# Nanobody mutations at a helical site on L-2-amino-thiazoline-4-carboxylic acid hydrolase

A helical serine, hydrogen-bonded to a cluster of nanobody residues, distinguished this site on the target, L-2-amino-thiazoline-4-carboxylic acid hydrolase from Bacillota. Every structure and binding outcome described here was computed rather than measured.

Target sequence: MSITNEAKIKDPSTQAMRGLCAKRATTICYMIDEAKKLGLDDAFARKAIWQYGLDIGNEIKKQMKDPSDMVEFAEFFGIGFDKNIYEMQTVAADAEKLHIDFHYCPYVAQWLKMGRPVAELDRLCDIAMEGDRAIGACFEDFKFTLGKTIAQGNCVCEIRFDKVGK

Starting nanobody (VHH): QVQLVESGGGLVQPGGSLRLSCAASGSESPAILMGWYRQAPGEQRESVASMILGVDPVYADSVKGRFTISRDNAKNTVALQMNSLKPEDTAVYYCHALVYKGLLQAEYWGQGTQVTVSS

Computed backbone of the complex, before any changes:
């Protein structure tokens, strides 16, 4: 299996911010490595990243006028400089859904640069995605689904928020 | 309310130098990222140089070796030293900052300062 993860946006500001992502990706890896030396699995990382995602999601929720409004949510998630960092492309955005494709992953880029085995990347990516899962969990009316990912060898990461029925 | 105030633009001959400066006021903490963009007439705005707090700068290929960005984090300022200027550097230069407001990022822009490189 090979991974395709080619950046198309290469401007200085985007590169600088991806450097911060790379530091986070590196630290996650090393913490998991140290836990393995102690005979532990990676559950601690999922729990920590989950709590981080809850903090972000609750801050978004506090700033929204109506926490059930998917159109308003789209003004907080996937805006600003994150669009450049992850090369986000909105696939669908309306009152019922926010579907975004991420065309670049700075975490995968860093893990490959560190020489991590390709077989490891799907699990590392899944662990990192606890953050987005937790953001979704802050909203009673939304459901987050992670589709295909770059770490699995796909062209994009499929980020999907859908309004739940009733 | 964060405000970015730019200075130092002007007219200069090819091969000349200019120094742009930008001060950020109203921020509770130093900006995470400060940098410069430029926009020529009819063109898209492009990032020229950027600097994360405490990290080495990043430059566009077109300006590497000629432009130097620096920050004074205590004064929350950023400067762009532009040497060996070329006519193609003619543009409005905008100061840019990313600041944390709680856990969320906020983006700010300066008003722009004109740089013209012409004989």
């Amino acid at each position: 299996m090979s991974i395709t993860n080619e950046a198309k946006i290469k401007d200085p500001s985007t590169q600088a911010m991806r450097g911060l992502c790379a530091k986070r990706a590196t630290t996650i890896c090393y913490m998991i490595d140290e836990a393995k030396k102690l005979g532990l699995d990676d559950a601690f990382a999922r729990k920590a990243i989950w709590q981080y995602g809850l903090d972000i999601g609750n801050e978004i929720k506090k700033q929204m006028k109506d926490p059930s409004d998917m159109v308003e949510f789209a003004e907080f998630f996937g805006i600003g400089f994150d669009k450049n960092i992850y090369e986000m492309q909105t696939v669908a955005a309306d009152a019922e859904k926010l579907h975004i494709d991420f065309h670049y992953c700075p975490y995968v880029a860093q893990w490959l640069k560190m020489g991590r085995p390709v077989a490891e990347l799907d699990r590392l990516c899944d662990i990192a995605m606890e953050g987005d899962r937790a953001i979704g969990a802050c909203f009673e009316d939304f459901k987050f689904t992670l589709g295909k990912t770059i770490a699995q060898g796909n062209c994009v990461c499929e980020i999907r928020f859908d309004k739940v029925g009733k | 309310q964060v405000q970015l105030v730019e200075s130092g633009g002007g007219l200069v001959q090819p091969g000349g130098s200019l120094r742009l400066s930008c001060a950020a006021s109203g921020s509770e903490s130093p900006a995470i990222l400060m940098g410069w963009y430029r926009q020529a007439p009819g063109e898209q705005r492009e990032s020229v140089a950027s600097m994360i707090l405490g990290v080495d700068p990043v430059y566009a290929d077109s300006v590497k070796g000629r432009f130097t960005i620096s920050r004074d984090n205590a004064k929350n300022t950023v400067a762009l030293q532009m040497n060996s200027l070329k006519p193609e550097d003619t543009a409005v230069y905008y100061c840019h900052a990313l600041v944390y407001k709680g856990l969320l990022q906020a983006e700010y822009w300066g008003q722009g300062t004109q740089v013209t490189v012409s004989s």

Residues are numbered sequentially along each chain, without an antibody numbering scheme. The serine, target Ser13, initially bonded to binder Tyr37 and Ser47 in the framework and Ser50 in CDR2. Hydrophobic binder side chains covered nearby target Pro12, Ala16, Met17 and Leu20, while CDR3 reached target Phe81 and the helix spanning Asp55 to Ile60. Each variant was made from the template, the best nanobody at that point.

## p.Leu33Thr + p.Val58Asp

The variant p.Leu33Thr + p.Val58Asp was expected to be a much weaker binder than the template. Binder Leu33 had rested against target Ser13 and Met17, and binder Val58 against target Pro12, Gln15 and Ala16. The variant could not be placed reliably, perhaps because polar groups, one of them charged, now faced a largely nonpolar surface.

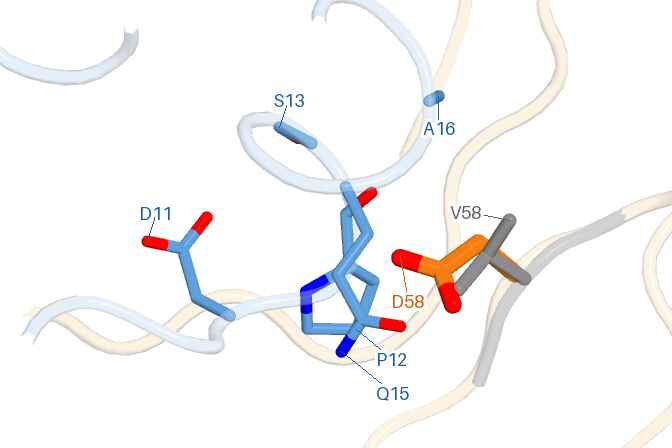
Mutation p.Val58Asp is overlaid on the template pose, with the old side chain gray, the new one orange and target residues, including Pro12, Gln15 and Ala16, blue. Here and below, any dashes link polar atoms that lie close in one sampled model; the text goes by what most predictions agree on, which may be fewer bonds.

## p.Ser50Gln + p.Ile52Tyr + p.Leu104His

A much weaker binder was predicted for p.Ser50Gln + p.Ile52Tyr + p.Leu104His. In the template, Ser50 bonded to target Ser13, Ile52 covered target Ala16, Met17 and Leu20, and Leu104 met target Glu59 and Ile60. No dependable pose emerged; crowding in CDR2 or loss of the leucine could have been responsible.

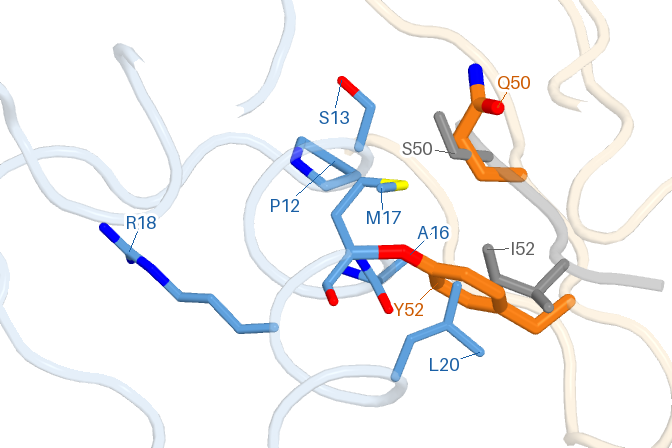
Mutations p.Ser50Gln + p.Ile52Tyr are shown with target Ser13, Ala16, Met17 and Leu20.

## p.Leu98Ile

With p.Leu98Ile, the nanobody was expected to be a stronger binder, and it became the template. Both isomers contacted target Met17 and Phe81 from CDR3, so the partners alone did not explain the gain. Branching closer to the backbone may have fitted this hydrophobic patch better.

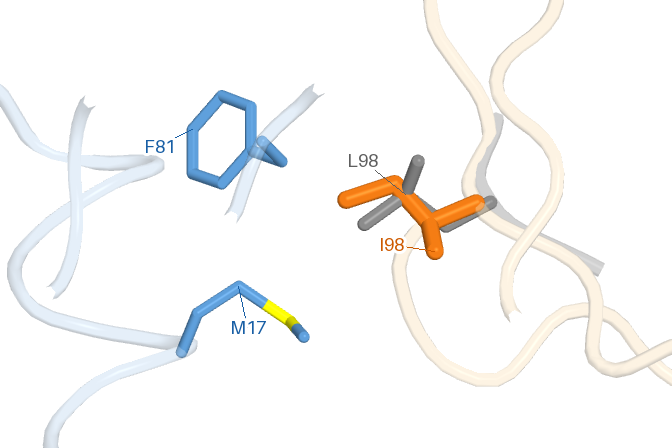
Mutation p.Leu98Ile is shown with target Met17 and Phe81.

## p.Ile52Trp + p.Leu104Gln

Combining p.Ile52Trp + p.Leu104Gln gave a much weaker predicted binder, whose placement was uncertain. Tryptophan may have been too large for the space beside target Ala16, Met17 and Leu20, while glutamine offered target Ile60 less hydrocarbon surface than leucine had.

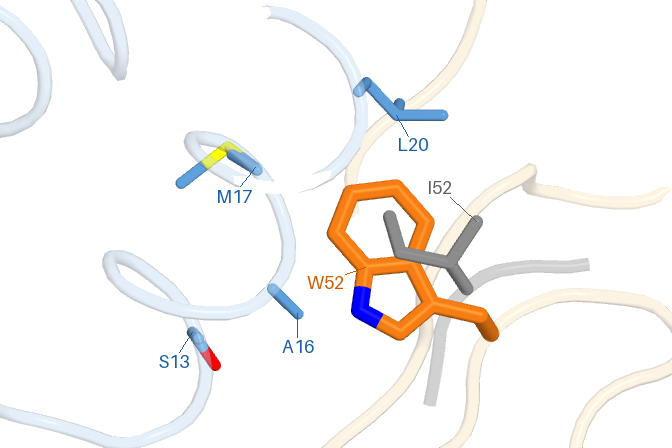
Mutation p.Ile52Trp appears with target Ala16, Met17 and Leu20.

## p.Leu33Ile + p.Val58Ile

The pair p.Leu33Ile + p.Val58Ile was expected to make a far weaker binder. The original side chains had met target Met17 and target Pro12, Gln15 and Ala16, respectively, but the variant yielded no trustworthy complex. Both mutations preserved hydrophobicity, suggesting that shape mattered at one or both positions.

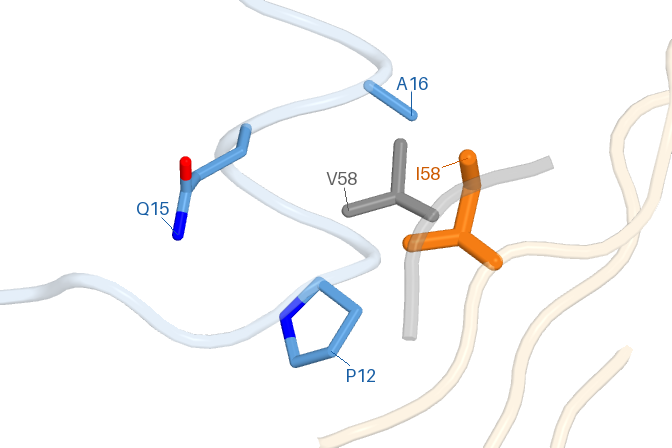
Mutation p.Val58Ile appears with target Pro12, Gln15 and Ala16.

## p.Leu104Tyr

Alone, p.Leu104Tyr produced a much weaker predicted binder. Leucine had lain against target Glu59 and Ile60, whereas tyrosine kept Glu59 but exchanged Ile60 for Gln63. Trading a hydrophobic partner for a polar one may have contributed, as may a poor fit of the larger ring.

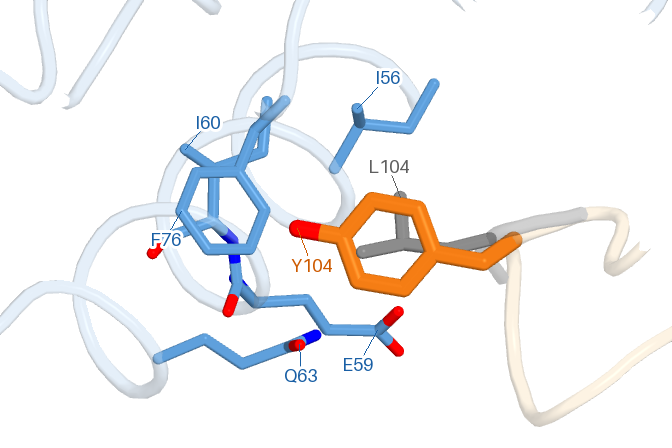
Mutation p.Leu104Tyr is drawn with target Glu59, Ile60 and Gln63.

## p.Ser50Gly + p.Ile98Leu

A weaker binder was expected from p.Ser50Gly + p.Ile98Leu. Lacking a hydroxyl, binder Gly50 lost the hydrogen bond to target Ser13, and the bond from binder Tyr37 also disappeared. Binder Leu98 retained target Met17 and Phe81, and binder Leu33 gained contact with the latter. Because the earlier favorable mutation was also reversed, glycine could not be assigned the whole loss.

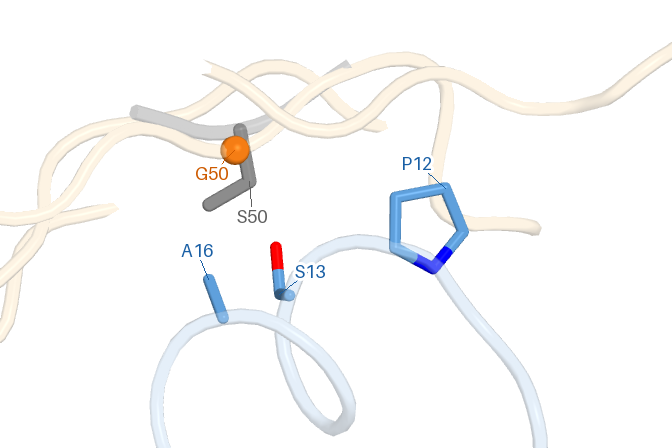
Mutation p.Ser50Gly is drawn with target Pro12, Ser13 and Ala16.

## p.Ile52Thr + p.Val55Gly

The variant p.Ile52Thr + p.Val55Gly was expected to be a stronger binder and replaced the template. Threonine, branched like isoleucine but smaller, preserved the contacts with target Ala16, Met17 and Leu20. Binder position 55 only grazed target Lys23 before and after, while binder Leu103 gained contact with target Glu59. A slimmer CDR2 may have seated more easily, although neither mutation was tested alone.

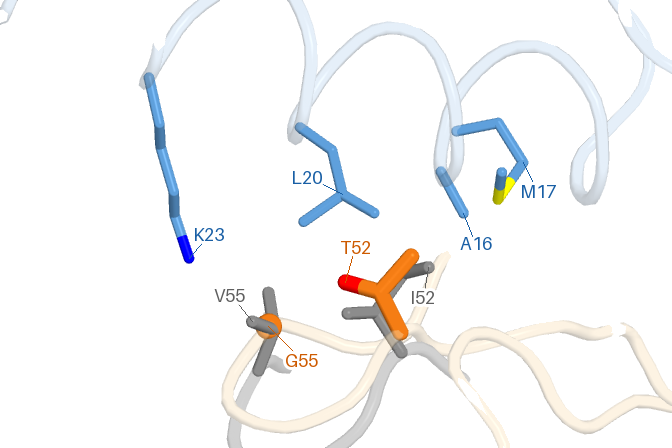
Mutations p.Ile52Thr + p.Val55Gly are shown with target Ala16, Met17, Leu20 and Lys23.

## p.Gly55Lys + p.Ile98Val

Introducing p.Gly55Lys + p.Ile98Val gave a weaker predicted binder. The lysine found no stable partner, and the shorter valine reached target Phe81 but no longer Met17. Binder Thr52 also lost target Met17, and binder Leu103 lost target Glu59. Reduced coverage of the methionine was a plausible cause.

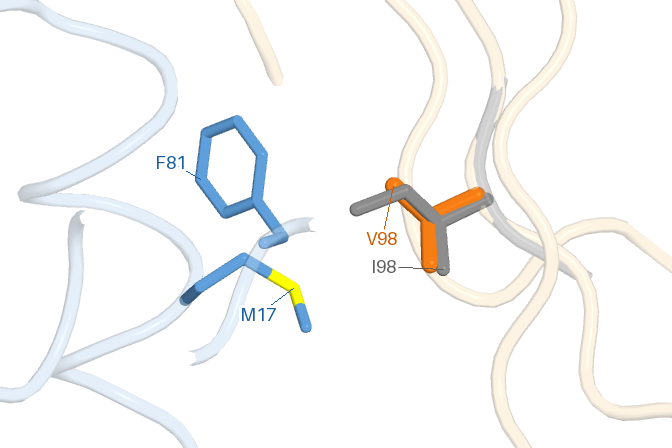
Mutation p.Ile98Val is shown with target Met17 and Phe81.

## p.Ile32Ala + p.Leu53Ser + p.Glu107Gln

Predicted binding was essentially unchanged by p.Ile32Ala + p.Leu53Ser + p.Glu107Gln, and the template was retained. Binder Gln107 engaged target Phe81 more fully, and binder Gln105 formed hydrogen bonds to that residue's backbone and to target Asp82. However, binder positions 32 and 52 lost target Met17, binder Leu103 lost target Glu59, and position 53 stayed off the interface. Gains and losses may have cancelled.

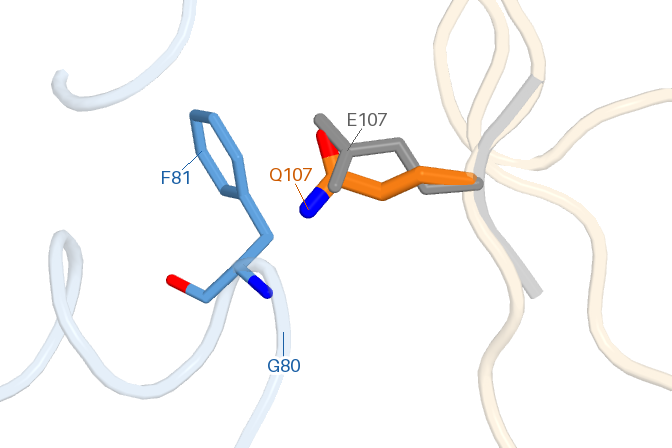
Mutation p.Glu107Gln appears with target Gly80 and Phe81.

## p.Asp56Glu + p.Tyr100Glu + p.Gly102Asn

A stronger binder was expected from p.Asp56Glu + p.Tyr100Glu + p.Gly102Asn, which became the template. Unlike glycine, binder Asn102 reached target Glu59, taking over from binder Leu103, and binder Glu107 settled against target Phe81. Binder positions 56 and 100 had no persistent contacts before or after. The polar amide may have suited the target glutamate, but its contribution was not isolated.

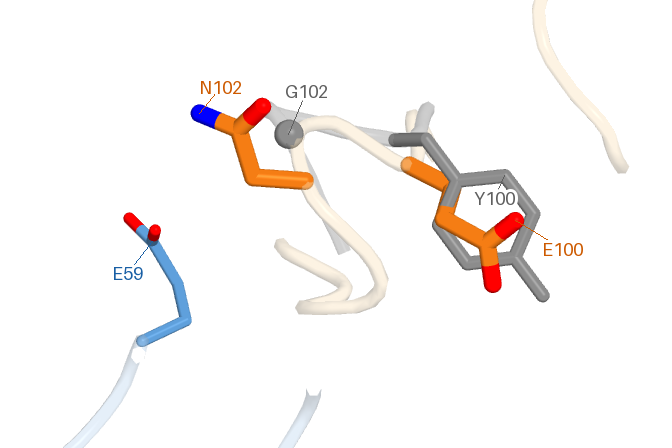
Mutations p.Tyr100Glu + p.Gly102Asn appear with target Glu59.

## p.Ile32Phe + p.Leu104Thr

With p.Ile32Phe + p.Leu104Thr, the nanobody was expected to be a far weaker binder. Neither new side chain held a contact, where isoleucine had met target Met17 and leucine target Glu59 and Ile60. Binder His96 and Glu107 also left target Phe81, although binder Leu33 gained target Ser13. Threonine was possibly too short, and phenylalanine poorly shaped for its position.

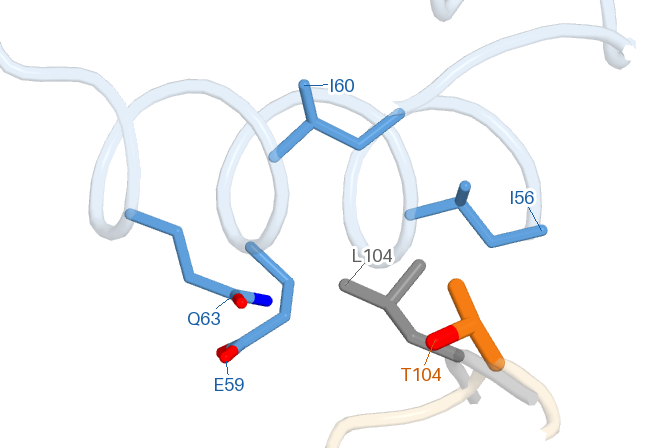
Mutation p.Leu104Thr is drawn with target Ile56, Glu59, Ile60 and Gln63.

## p.Ser50Thr + p.His96Met + p.Leu104Tyr

The combination p.Ser50Thr + p.His96Met + p.Leu104Tyr yielded a much weaker predicted binder. Binder Thr50 touched target Ser13 and Ala16 without serine's hydrogen bond, Met96 kept histidine's contact with target Phe81, and binder Thr52 lost target Met17. Binder Asn102 gained a hydrogen bond to target Glu59, and Tyr104 reached target Glu59, Ile60 and Phe76. Tyrosine had been unfavorable alone, so it probably contributed despite its wider reach.

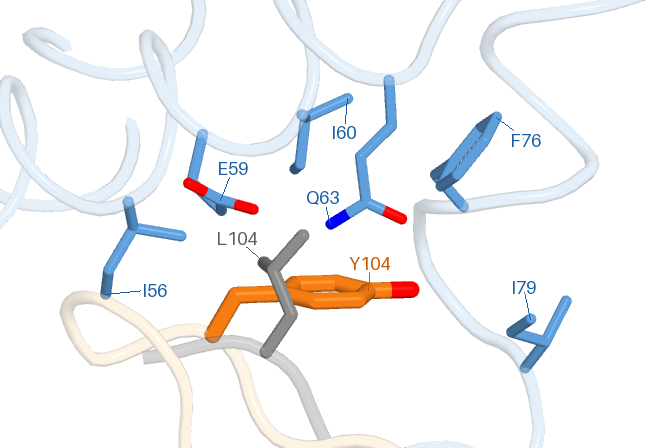
Mutation p.Leu104Tyr is drawn with target Glu59, Ile60, Phe76 and Ile79.

## p.Ser50Gln + p.Tyr59Gln

The variant p.Ser50Gln + p.Tyr59Gln was expected to be a weaker binder. Binder Gln50 lay against target Pro12 and Ser13 but lacked the hydrogen bond, while binder position 59 still only brushed Pro12. Binder Thr52 lost target Met17, and binder His96 and Glu107 lost target Phe81, suggesting that the longer side chain at position 50 shifted the interface.

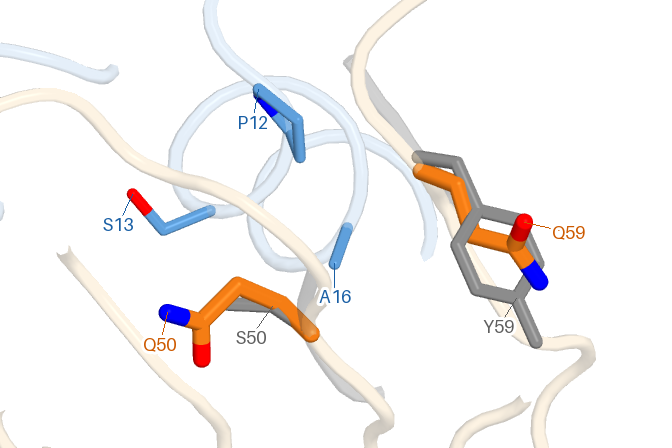
Mutations p.Ser50Gln + p.Tyr59Gln are shown with target Pro12, Ser13 and Ala16.

## p.Leu33Arg

A far weaker binder was predicted for p.Leu33Arg. Leucine had contacted target Met17, and with arginine no credible arrangement was found. A long, charged side chain was probably difficult to bury beside the methionine.

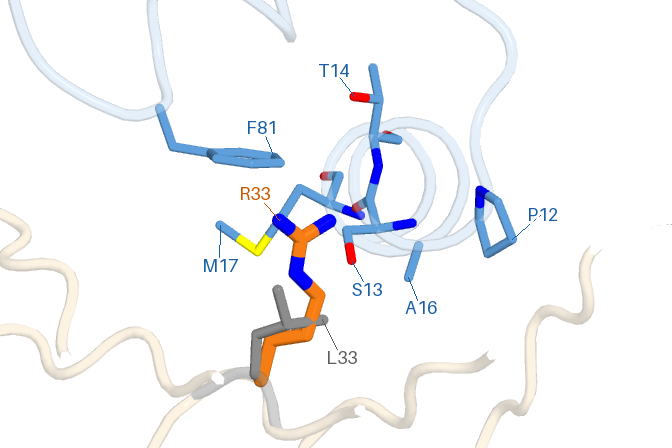
Mutation p.Leu33Arg is overlaid on the template pose near target Ser13, Met17 and Phe81.

## p.Glu107Asp

Mutation p.Glu107Asp was expected to give a comparable binder and was not carried forward. Glutamate had rested on target Phe81, whereas the shorter aspartate only skimmed Gly80 and Phe81, implying that this contact contributed little.

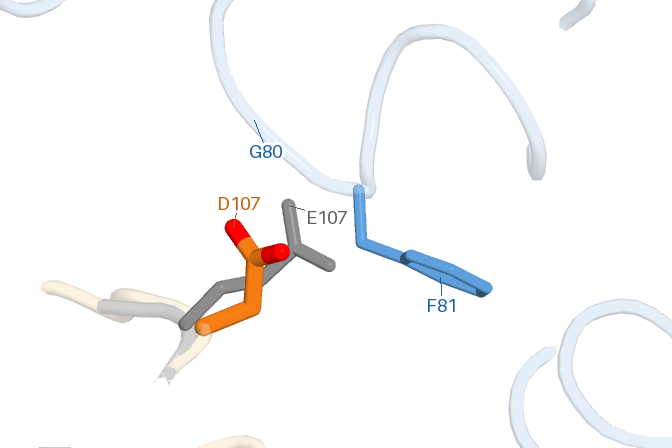
Mutation p.Glu107Asp is shown with target Gly80 and Phe81.

## Final design and preferences of the site

The best design carried p.Ile52Thr + p.Val55Gly + p.Asp56Glu + p.Leu98Ile + p.Tyr100Glu + p.Gly102Asn. It was expected to be a much stronger binder than the starting nanobody, and its interface was modelled with confidence.

Final nanobody: QVQLVESGGGLVQPGGSLRLSCAASGSESPAILMGWYRQAPGEQRESVASMTLGGEPVYADSVKGRFTISRDNAKNTVALQMNSLKPEDTAVYYCHAIVEKNLLQAEYWGQGTQVTVSS

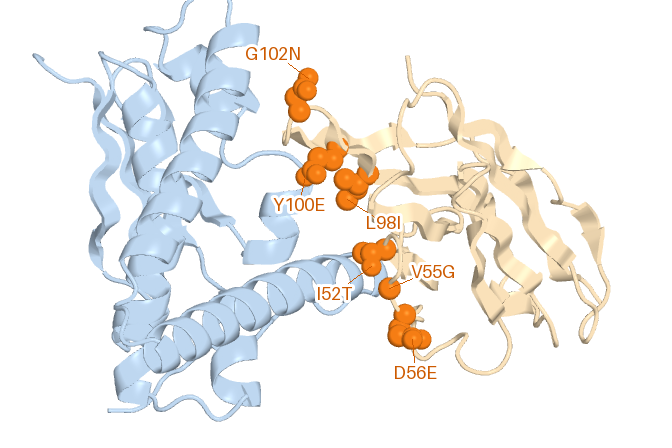
The final complex is shown with the target pale blue, the binder pale orange and side chains that differ from the start as orange spheres.

The predictions favored hydroxyl groups around target Ser13, supplied by binder Tyr37, Ser47 and Ser50, although only the last was varied. Across target Pro12 to Leu20 and Phe81, they favored compact, mostly aliphatic binder residues: Ile32, Leu33, Thr52, Val58 and Ile98, with His96 alongside. Isoleucine at position 98 was the only gain isolated by a single mutation. On the target helix spanning Asp55 to Ile60, the preferred design presented Asn102, the unvaried Leu103 and Leu104, whereas binder position 107 near target Phe81 tolerated other polar residues.

Predicted binding fell in every variant that replaced binder Leu33, Ser50, Val58 or Leu104, or put an aromatic ring at position 32 or 52, though most of these carried several mutations. Overall, the predictions favored preserving the hydrogen bonds to target Ser13 and covering target Met17 and Ile60 closely, while avoiding added bulk or buried charge.